# Shaping a minibinder against SixA

The surface that this binder covered on SixA, a putative bacterial phosphohistidine phosphatase, was made mostly of loops, with short stretches of helix and strand alongside. It mixed acidic and basic side chains with a few hydrophobic ones.

Target sequence: MKTLLLLRHAKSSWADDRLSDFDRPLNDRGREDAPRMGKLLRQHDLVPDLIIASPAKRAASTAKRAAEAAGYEGEIRHADDLYLAEPEVYLGLARRADDRIATLMLVGHNPGIEECVGLLAGHDEVMPTGGLACFRLPIERWTDLRTTGHYELVGVWRPKEL

Starting minibinder, 71 residues: MITIKARIEKNEDGERVVIFKDKDGEERRILVEDFDPPGGEPTPEIIAKMIKFRMKDPYYRENPVKVILLN

Co-folded model of the target and the binder:
């Protein structure tokens, strides 16, 4: 049994148009929401064994703040190809995870992360900023993860609904 | 083929919002930030994808969608 968590970065700022998209930071709401999602992980006993995040400022900041609030003690791994990634990148990273990892969290961007959730679940789900999806995967090895497995989506949490 | 006229405006928080009328004539609003388009500028093709994902109605999902950006 494996658990996959997909977290879309929290709300970001558009206030400084001199910044590149990669460097665009969280706004005040995003800085508040990210630790709330981390506390939710702790409350549901879903603290990841490994966090892999897009290196974009907004995603890295979301991962850091959520990890701190969740009590995550490991390093956060950054994967360059998660920046504005298609669903296949999320699936590929998960399939390559060490089998000792029971709970994996990937932090990324729409529309790719939302598409990935839909493919895994077999139905559409909306992933707003800060949205968190949790899949229970009846697999022994990460390499057994299928794109259209119709896996159990045990929770979808959105900041505005907390 | 479905042709949708859309515009982009800023909301009270300075966030960009795609605005269009749905098949029932109702105004719909999609935050650009809910989709992370490259360079911060959504193309008509990206907006069409956003609409197809957000509306969840077969009318949009099962037909080609062309967006005309009015701004």
């Amino acid at each position: 049994m494996k658990t996959l968590l997909l977290l879309r970065h929290a709300k970001s700022s558009w206030a400084d148009d001199r910044l590149s998209d990669f460097d665009r930071p969280l706004n005040d709401r995003g800085r508040e929401d990210a630790p709330r999602m981390g506390k939710l992980l702790r409350q549901h006993d879903l603290v990841p064994d490994l966090i892999i995040a897009s290196p974009a400022k907004r995603a890295a900041s979301t991962a850091k703040r959520a990890a701190e609030a969740a009590g995550y003690e490991g390093e956060i791994r950054h994967a360059d190809d998660l920046y504005l990634a298609e669903p296949e990148v999320y699936l590929g990273l998960a399939r390559r995870a060490d089998d000792r990892i029971a709970t994996l969290m990937l932090v990324g961007h729409n529309p790719g992360i939302e598409e990935c959730v839909g493919l895994l679940a077999g139905h559409d789900e909306v992933m707003p900023t800060g949205g968190l999806a949790c899949f229970r995967l009846p697999i022994e090895r990460w390499t057994d993860l299928r794109t259209t497995g119709h896996y159990e989506l045990v929770g979808v949490w959105r900041p505005k609904e907390l | 083929m479905i042709t949708i006229k859309a515009r982009i405006e800023k909301n009270e928080d300075g966030e960009r919002v795609v605005i269009f009328k749905d098949k029932d004539g109702e105004e719909r609003r999609i935050l650009v930030e809910d989709f992370d388009p490259p360079g911060g500028e959504p193309t008509p093709e990206i907006i069409a994808k956003m609409i197809k994902f957000r509306m969840k109605d077969p009318y949009y999902r099962e037909n080609p969608v062309k967006v005309i950006l009015l701004n």

All structures, and all verdicts on whether binding rose, fell or held, came from computation rather than measurement. Each mutant was built from and compared with the reference, the best design up to that point. Swaps always refer to the binder.

## Glu33Asp + Asp34Asn

Introducing Glu33Asp + Asp34Asn lowered the predicted affinity. In the starting loop, Glu33 had hydrogen-bonded to target Ser12 and Trp14, while Asp34 formed a salt bridge with target Arg8. The mutant could not be placed reliably on the target. Shortening one acid and neutralizing the other may both have mattered.

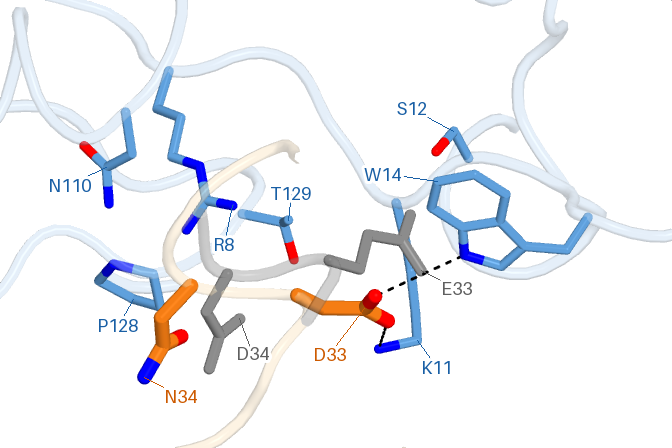
Glu33Asp + Asp34Asn near target Arg8, Lys11, Ser12 and Trp14, with old side chains gray, new ones orange and target residues blue. The close-ups each come from a single predicted structure, whose polar contacts are dashed; only those that persist from model to model count as bonds in the text.

## Phe35Ser + Phe53Gly

Phe35Ser + Phe53Gly yielded a binder expected to grip less firmly. Loop residue Phe35 had rested against target Pro111, and Phe53, in the first helix, against target Glu115. No trustworthy binding mode emerged. Removing both rings probably cost nonpolar packing, and glycine could also have loosened the helix.

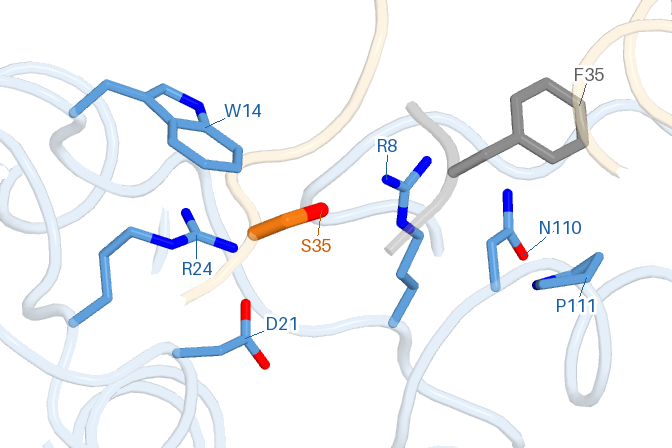
Phe35Ser, laid onto the reference pose, near target Arg8, Asn110 and Pro111.

## Asp34Thr

The prediction for Asp34Thr was impaired binding, with an uncertain placement. Besides its salt bridge, Asp34 had made backbone hydrogen bonds to target Arg8 and Asn110. Threonine is neutral and branches close to the main chain, so it may have disturbed the loop's shape as well as its charge.

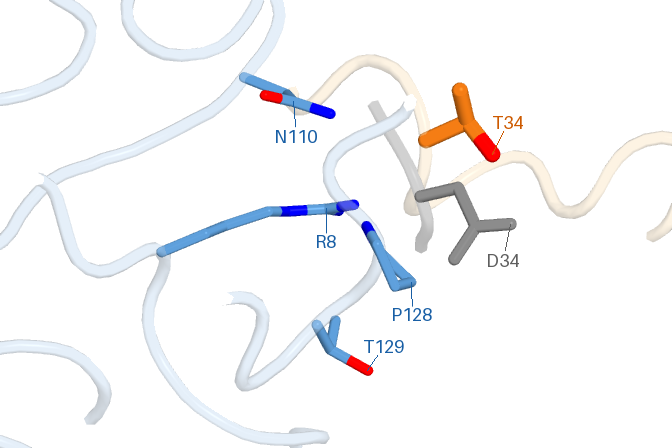
Asp34Thr near target Arg8, Asn110, Pro128 and Thr129.

## Arg29Glu

Introducing Arg29Glu left the predicted affinity about the same. Neither side chain at this third-strand position made lasting contact with the target. Elsewhere, binder Lys49 gained a salt bridge to target Glu86, while binder Glu15 lost one to target Lys11 and binder Glu33 lost its hydrogen bonds to target Ser12. The swap was not kept.

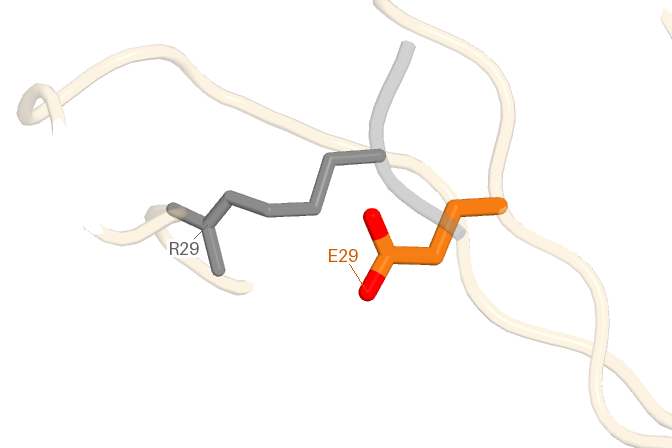
Arg29Glu, with no target residue close enough to draw.

## Glu15Asp + Leu31Asn

Glu15Asp + Leu31Asn gave a binder modelled to hold about as firmly as the reference, which stayed in place. In the second strand, the shorter Asp15 still paired with target Lys11, and Asn31 gave up only leucine's glancing contact with that lysine. Binder Asp34 lost its salt bridge to target Arg8, suggesting that this pairing was dispensable.

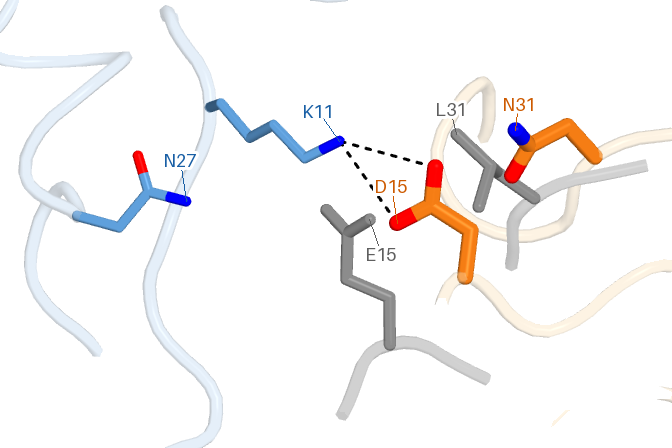
Glu15Asp + Leu31Asn near target Lys11 and Asn27.

## Pro37Tyr + Gly40Tyr

For Pro37Tyr + Gly40Tyr, the computation returned greatly improved binding, and this mutant became the reference. Both positions lay in the binder's loop. Gly40 had hardly reached target Trp14, whereas Tyr40 lay against it, an aromatic ring suiting the broad indole face. Pro37 had grazed target Asp21, and Tyr37 also brushed target Trp14 and Leu84.

Binder Glu33 gained a salt bridge to target Lys11, and binder Arg54 no longer sat near the like charge of target Arg8. The new ring packing was a plausible source of the gain, but the swaps were not tested separately.

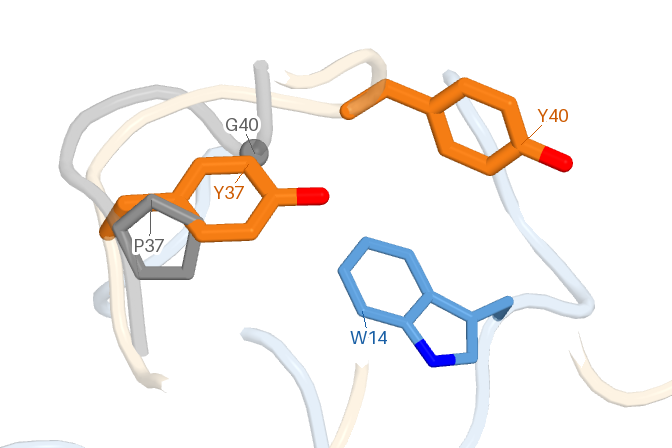
Pro37Tyr + Gly40Tyr beside target Trp14.

## Arg16Trp

Introducing Arg16Trp sharply lowered the predicted affinity and left the complex poorly defined. Arg16, in the second strand, had only skimmed target Trp14, too little contact to explain the loss. Perhaps a rigid indole did not fit where a flexible arginine had.

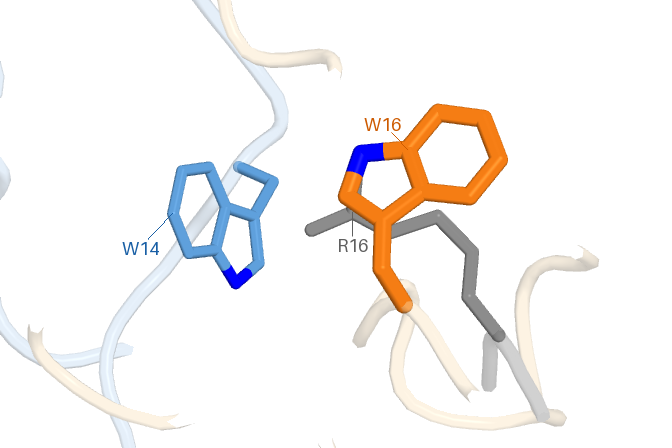
Arg16Trp beside target Trp14.

## Glu15Asp + Asp57Glu

Glu15Asp + Asp57Glu produced a binder expected to grip more firmly, and both swaps were carried forward. Position 15 kept its salt bridge to target Lys11, while loop position 57 had no persistent target contact before or after. These contacts did not explain the improvement.

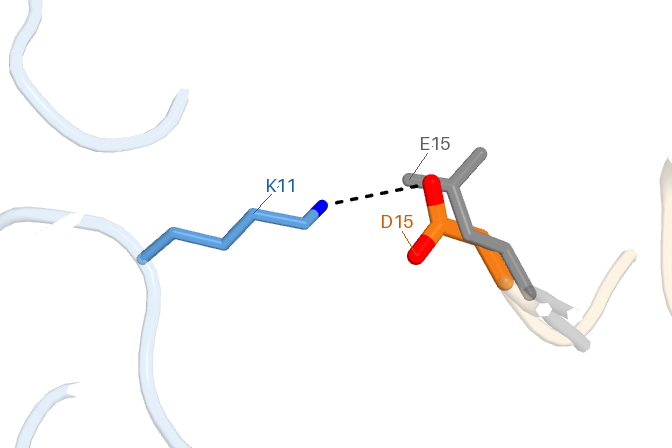
Glu15Asp beside target Lys11.

## Asp15Glu + Arg54Ala

The forecast for Asp15Glu + Arg54Ala was severely impaired binding. Glu15 still paired with target Lys11, but alanine in the first helix could not replace Arg54's salt bridge to target Glu114. Binder Lys56 took up that partner instead, while binder Tyr40 lost its contacts with target Asp16 and Arg24. The arginine may have helped to position the whole binder.

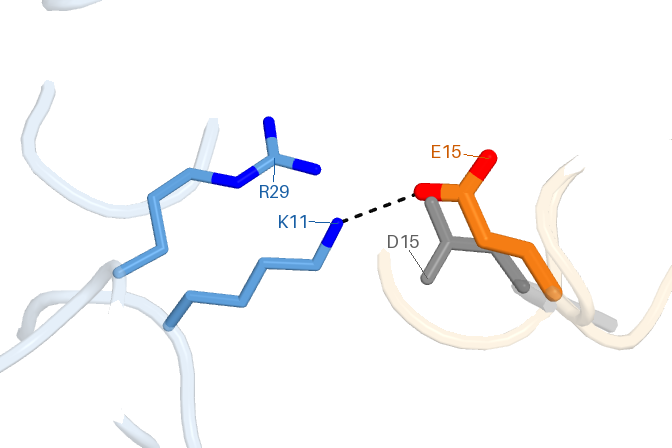
Asp15Glu near target Lys11 and Arg29.

## Glu33Tyr + Tyr40Lys

Introducing Glu33Tyr + Tyr40Lys cut the predicted affinity steeply, and no dependable pose was found. Glu33 had paired with target Lys11. Tyr40, in this reference, had packed against target Trp14, Asp16, Asp17 and Arg24 and hydrogen-bonded to the backbone of that Asp16. Losing either the acid or the ring could have been responsible.

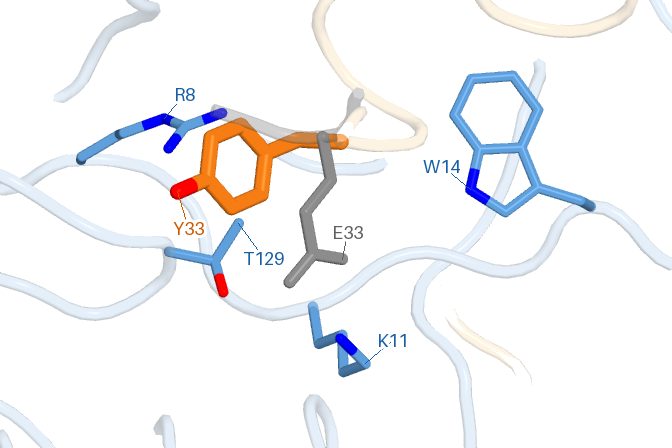
Glu33Tyr, laid onto the reference pose, near target Arg8, Lys11, Trp14 and Thr129.

## Glu33Arg + Lys56Arg

Glu33Arg + Lys56Arg yielded a binder modelled to hold far less firmly, with no clear placement. Arg33 put a positive charge where glutamate had sat by target Lys11 and Arg8. The other swap preserved the charge with which loop residue Lys56 had bridged to target Asp124. The reversal seemed the likelier cause, though it was not isolated.

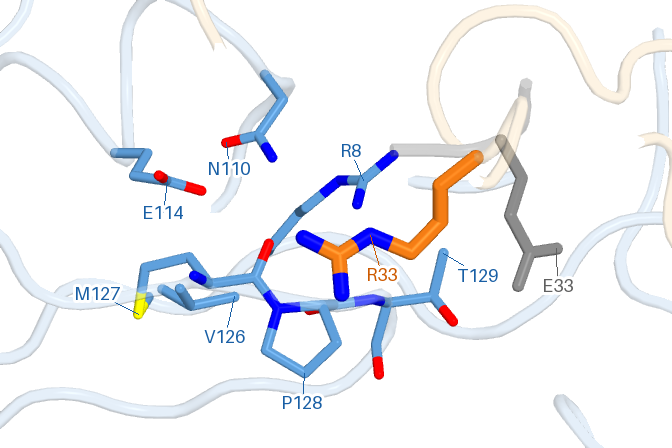
Glu33Arg, laid onto the reference pose, near target Arg8, Asn110, Glu114 and Thr129.

## Tyr37Met

The prediction for Tyr37Met was weaker binding. Methionine made the same light contacts as tyrosine with target Trp14, Asp21 and Leu84, so the contacts offered no explanation. The stiffer ring might have supported the loop better.

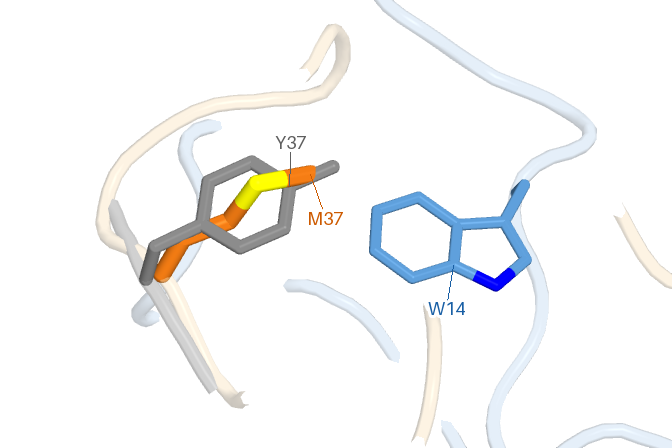
Tyr37Met beside target Trp14.

## Glu33Gln + Gly39Arg

Introducing Glu33Gln + Gly39Arg greatly reduced the predicted affinity. Gln33 kept the backbone hydrogen bond to target Arg8 but, being neutral, lost the salt bridge to target Lys11. Arg39 merely brushed target Trp14, as glycine had, and binder Tyr40 next door came away from target Asp16 and Asp17. The missing charge, a loop distorted by replacing glycine, or both could have been the cause.

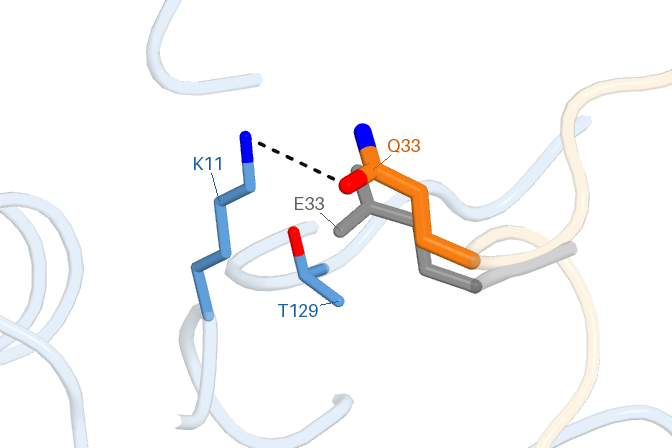
Glu33Gln near target Lys11 and Thr129.

## Asp36His + Phe53Lys

Asp36His + Phe53Lys gave a binder expected to grip much less firmly, without a credible pose. Loop residue Asp36 had formed salt bridges with target Arg8 and Arg58, hydrogen-bonded to target His9 and Asn110, and packed against target His109. Histidine, larger and without negative charge, looked ill suited to that basic pocket. However, Phe53's packing on target Pro111, Glu114 and Glu115 was changed too, so the cause remained ambiguous.

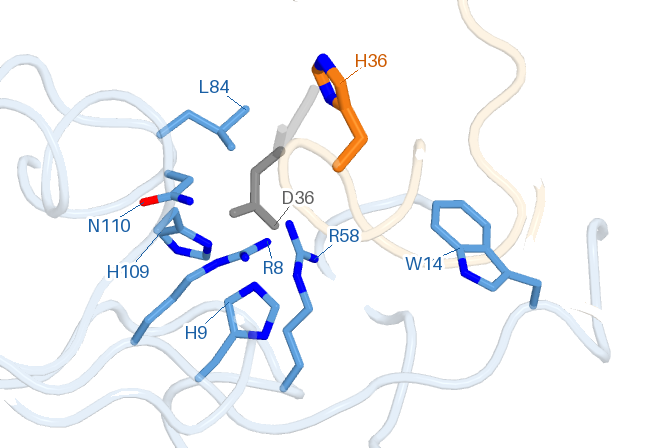
Asp36His, laid onto the reference pose, among target Arg8, His9, Arg58, His109 and Asn110.

## Asp15Trp + Pro38Met

For Asp15Trp + Pro38Met, the computation indicated badly impaired binding and an unresolved placement. Tryptophan could not reproduce Asp15's salt bridge to target Lys11. Pro38 had lain against target Leu84, and although methionine is also nonpolar, it lacks proline's restraint on the backbone. Either change might have unsettled the complex.

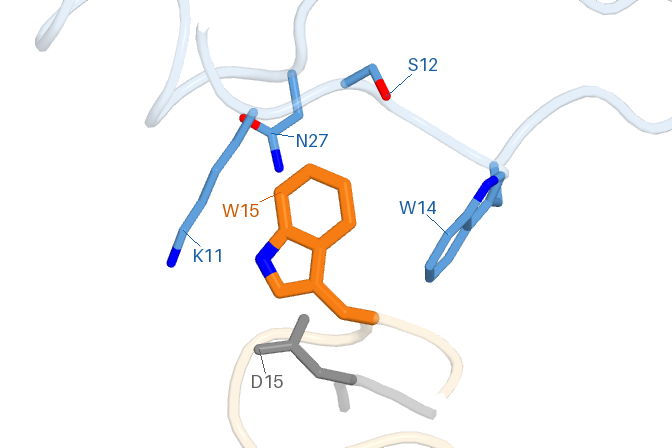
Asp15Trp near target Lys11, Ser12, Trp14 and Asn27.

## Met50Leu

Introducing Met50Leu raised the predicted affinity, and this mutant became the reference. Neither residue at this first-helix position made sustained contact with the target, so the effect was presumably indirect. Leucine may have steadied the helix carrying binder Phe53 and Arg54.

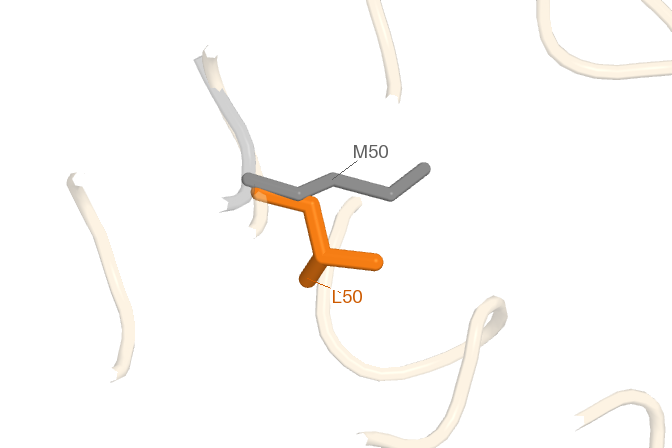
Met50Leu, with no target residue close enough to draw.

## Tyr40Phe

Tyr40Phe yielded a binder modelled to hold far less firmly, and its pose became unreliable. In this reference, Tyr40 had added to its packing with hydrogen bonds to the backbone of target Asp16 and Leu19. Phenylalanine kept the ring and removed only the hydroxyl, suggesting that this group anchored the ring in the target's loop.

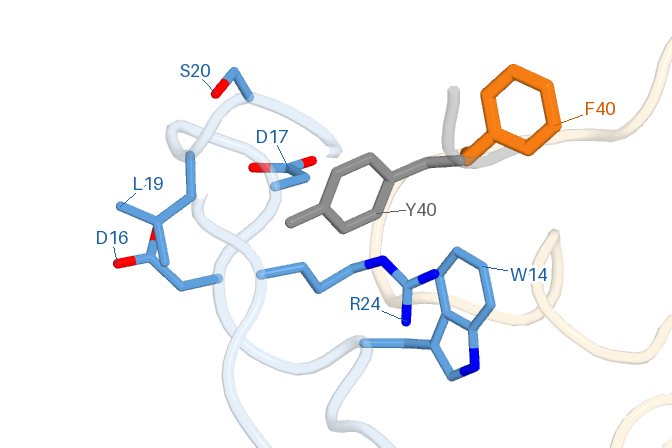
Tyr40Phe, laid onto the reference pose, near target Trp14, Asp16, Asp17, Leu19 and Arg24.

## Asp15Glu

The prediction for Asp15Glu was essentially unaltered binding, and the reference kept its aspartate. Glu15 retained the salt bridge to target Lys11 and also reached target Lys160, with no evident benefit. Although the background differed slightly, this pointed to Arg54Ala as the cause of the earlier loss with Asp15Glu + Arg54Ala.

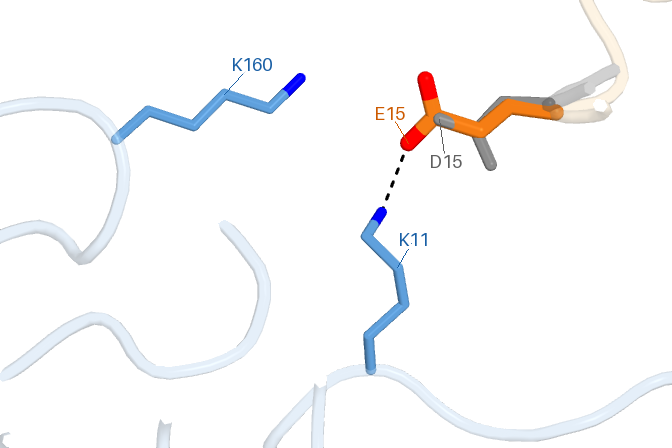
Asp15Glu near target Lys11 and Lys160.

## The resulting design

The best design overall was the Met50Leu mutant, carrying Glu15Asp + Pro37Tyr + Gly40Tyr + Met50Leu + Asp57Glu. It was predicted to bind far better than the start, with a confidently modelled interface.

Its sequence: MITIKARIEKNEDGDRVVIFKDKDGEERRILVEDFDYPGYEPTPEIIAKLIKFRMKEPYYRENPVKVILLN

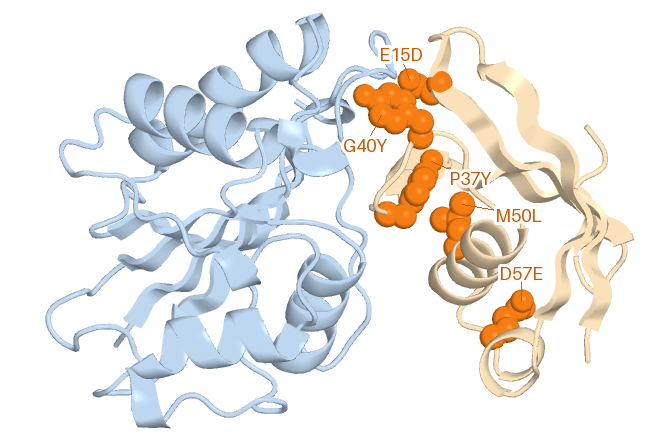
The whole final complex, with the target pale blue, the binder pale orange and side chains that differ from the start as orange spheres.

## What this target wants from a binder

The predictions favored a binder loop that met the target's basic residues with acids: Asp36 against target Arg8 and Arg58, and Glu33 against target Lys11, which also accepted either acid at binder position 15. Aspartate was preferred at binder position 34. The clearest requirement was binder Tyr40, with its ring on target Trp14 and its hydroxyl available to the target's backbone. Tyrosine also outperformed methionine at binder position 37.

Around that core, the favored design placed Phe35 and Phe53 on target Pro111, Pro38 on target Leu84, and the positive Arg54 at target Glu114. Binder Leu50 helped without touching the target. Evidence for positions 33, 35, 36, 38, 53 and 54 came only from paired swaps and was less certain.

The predictions argued against neutralizing or reversing the loop's acids, stripping away the aromatic rings or the Tyr40 hydroxyl, removing the charge at binder position 54, and placing tryptophan at binder position 16.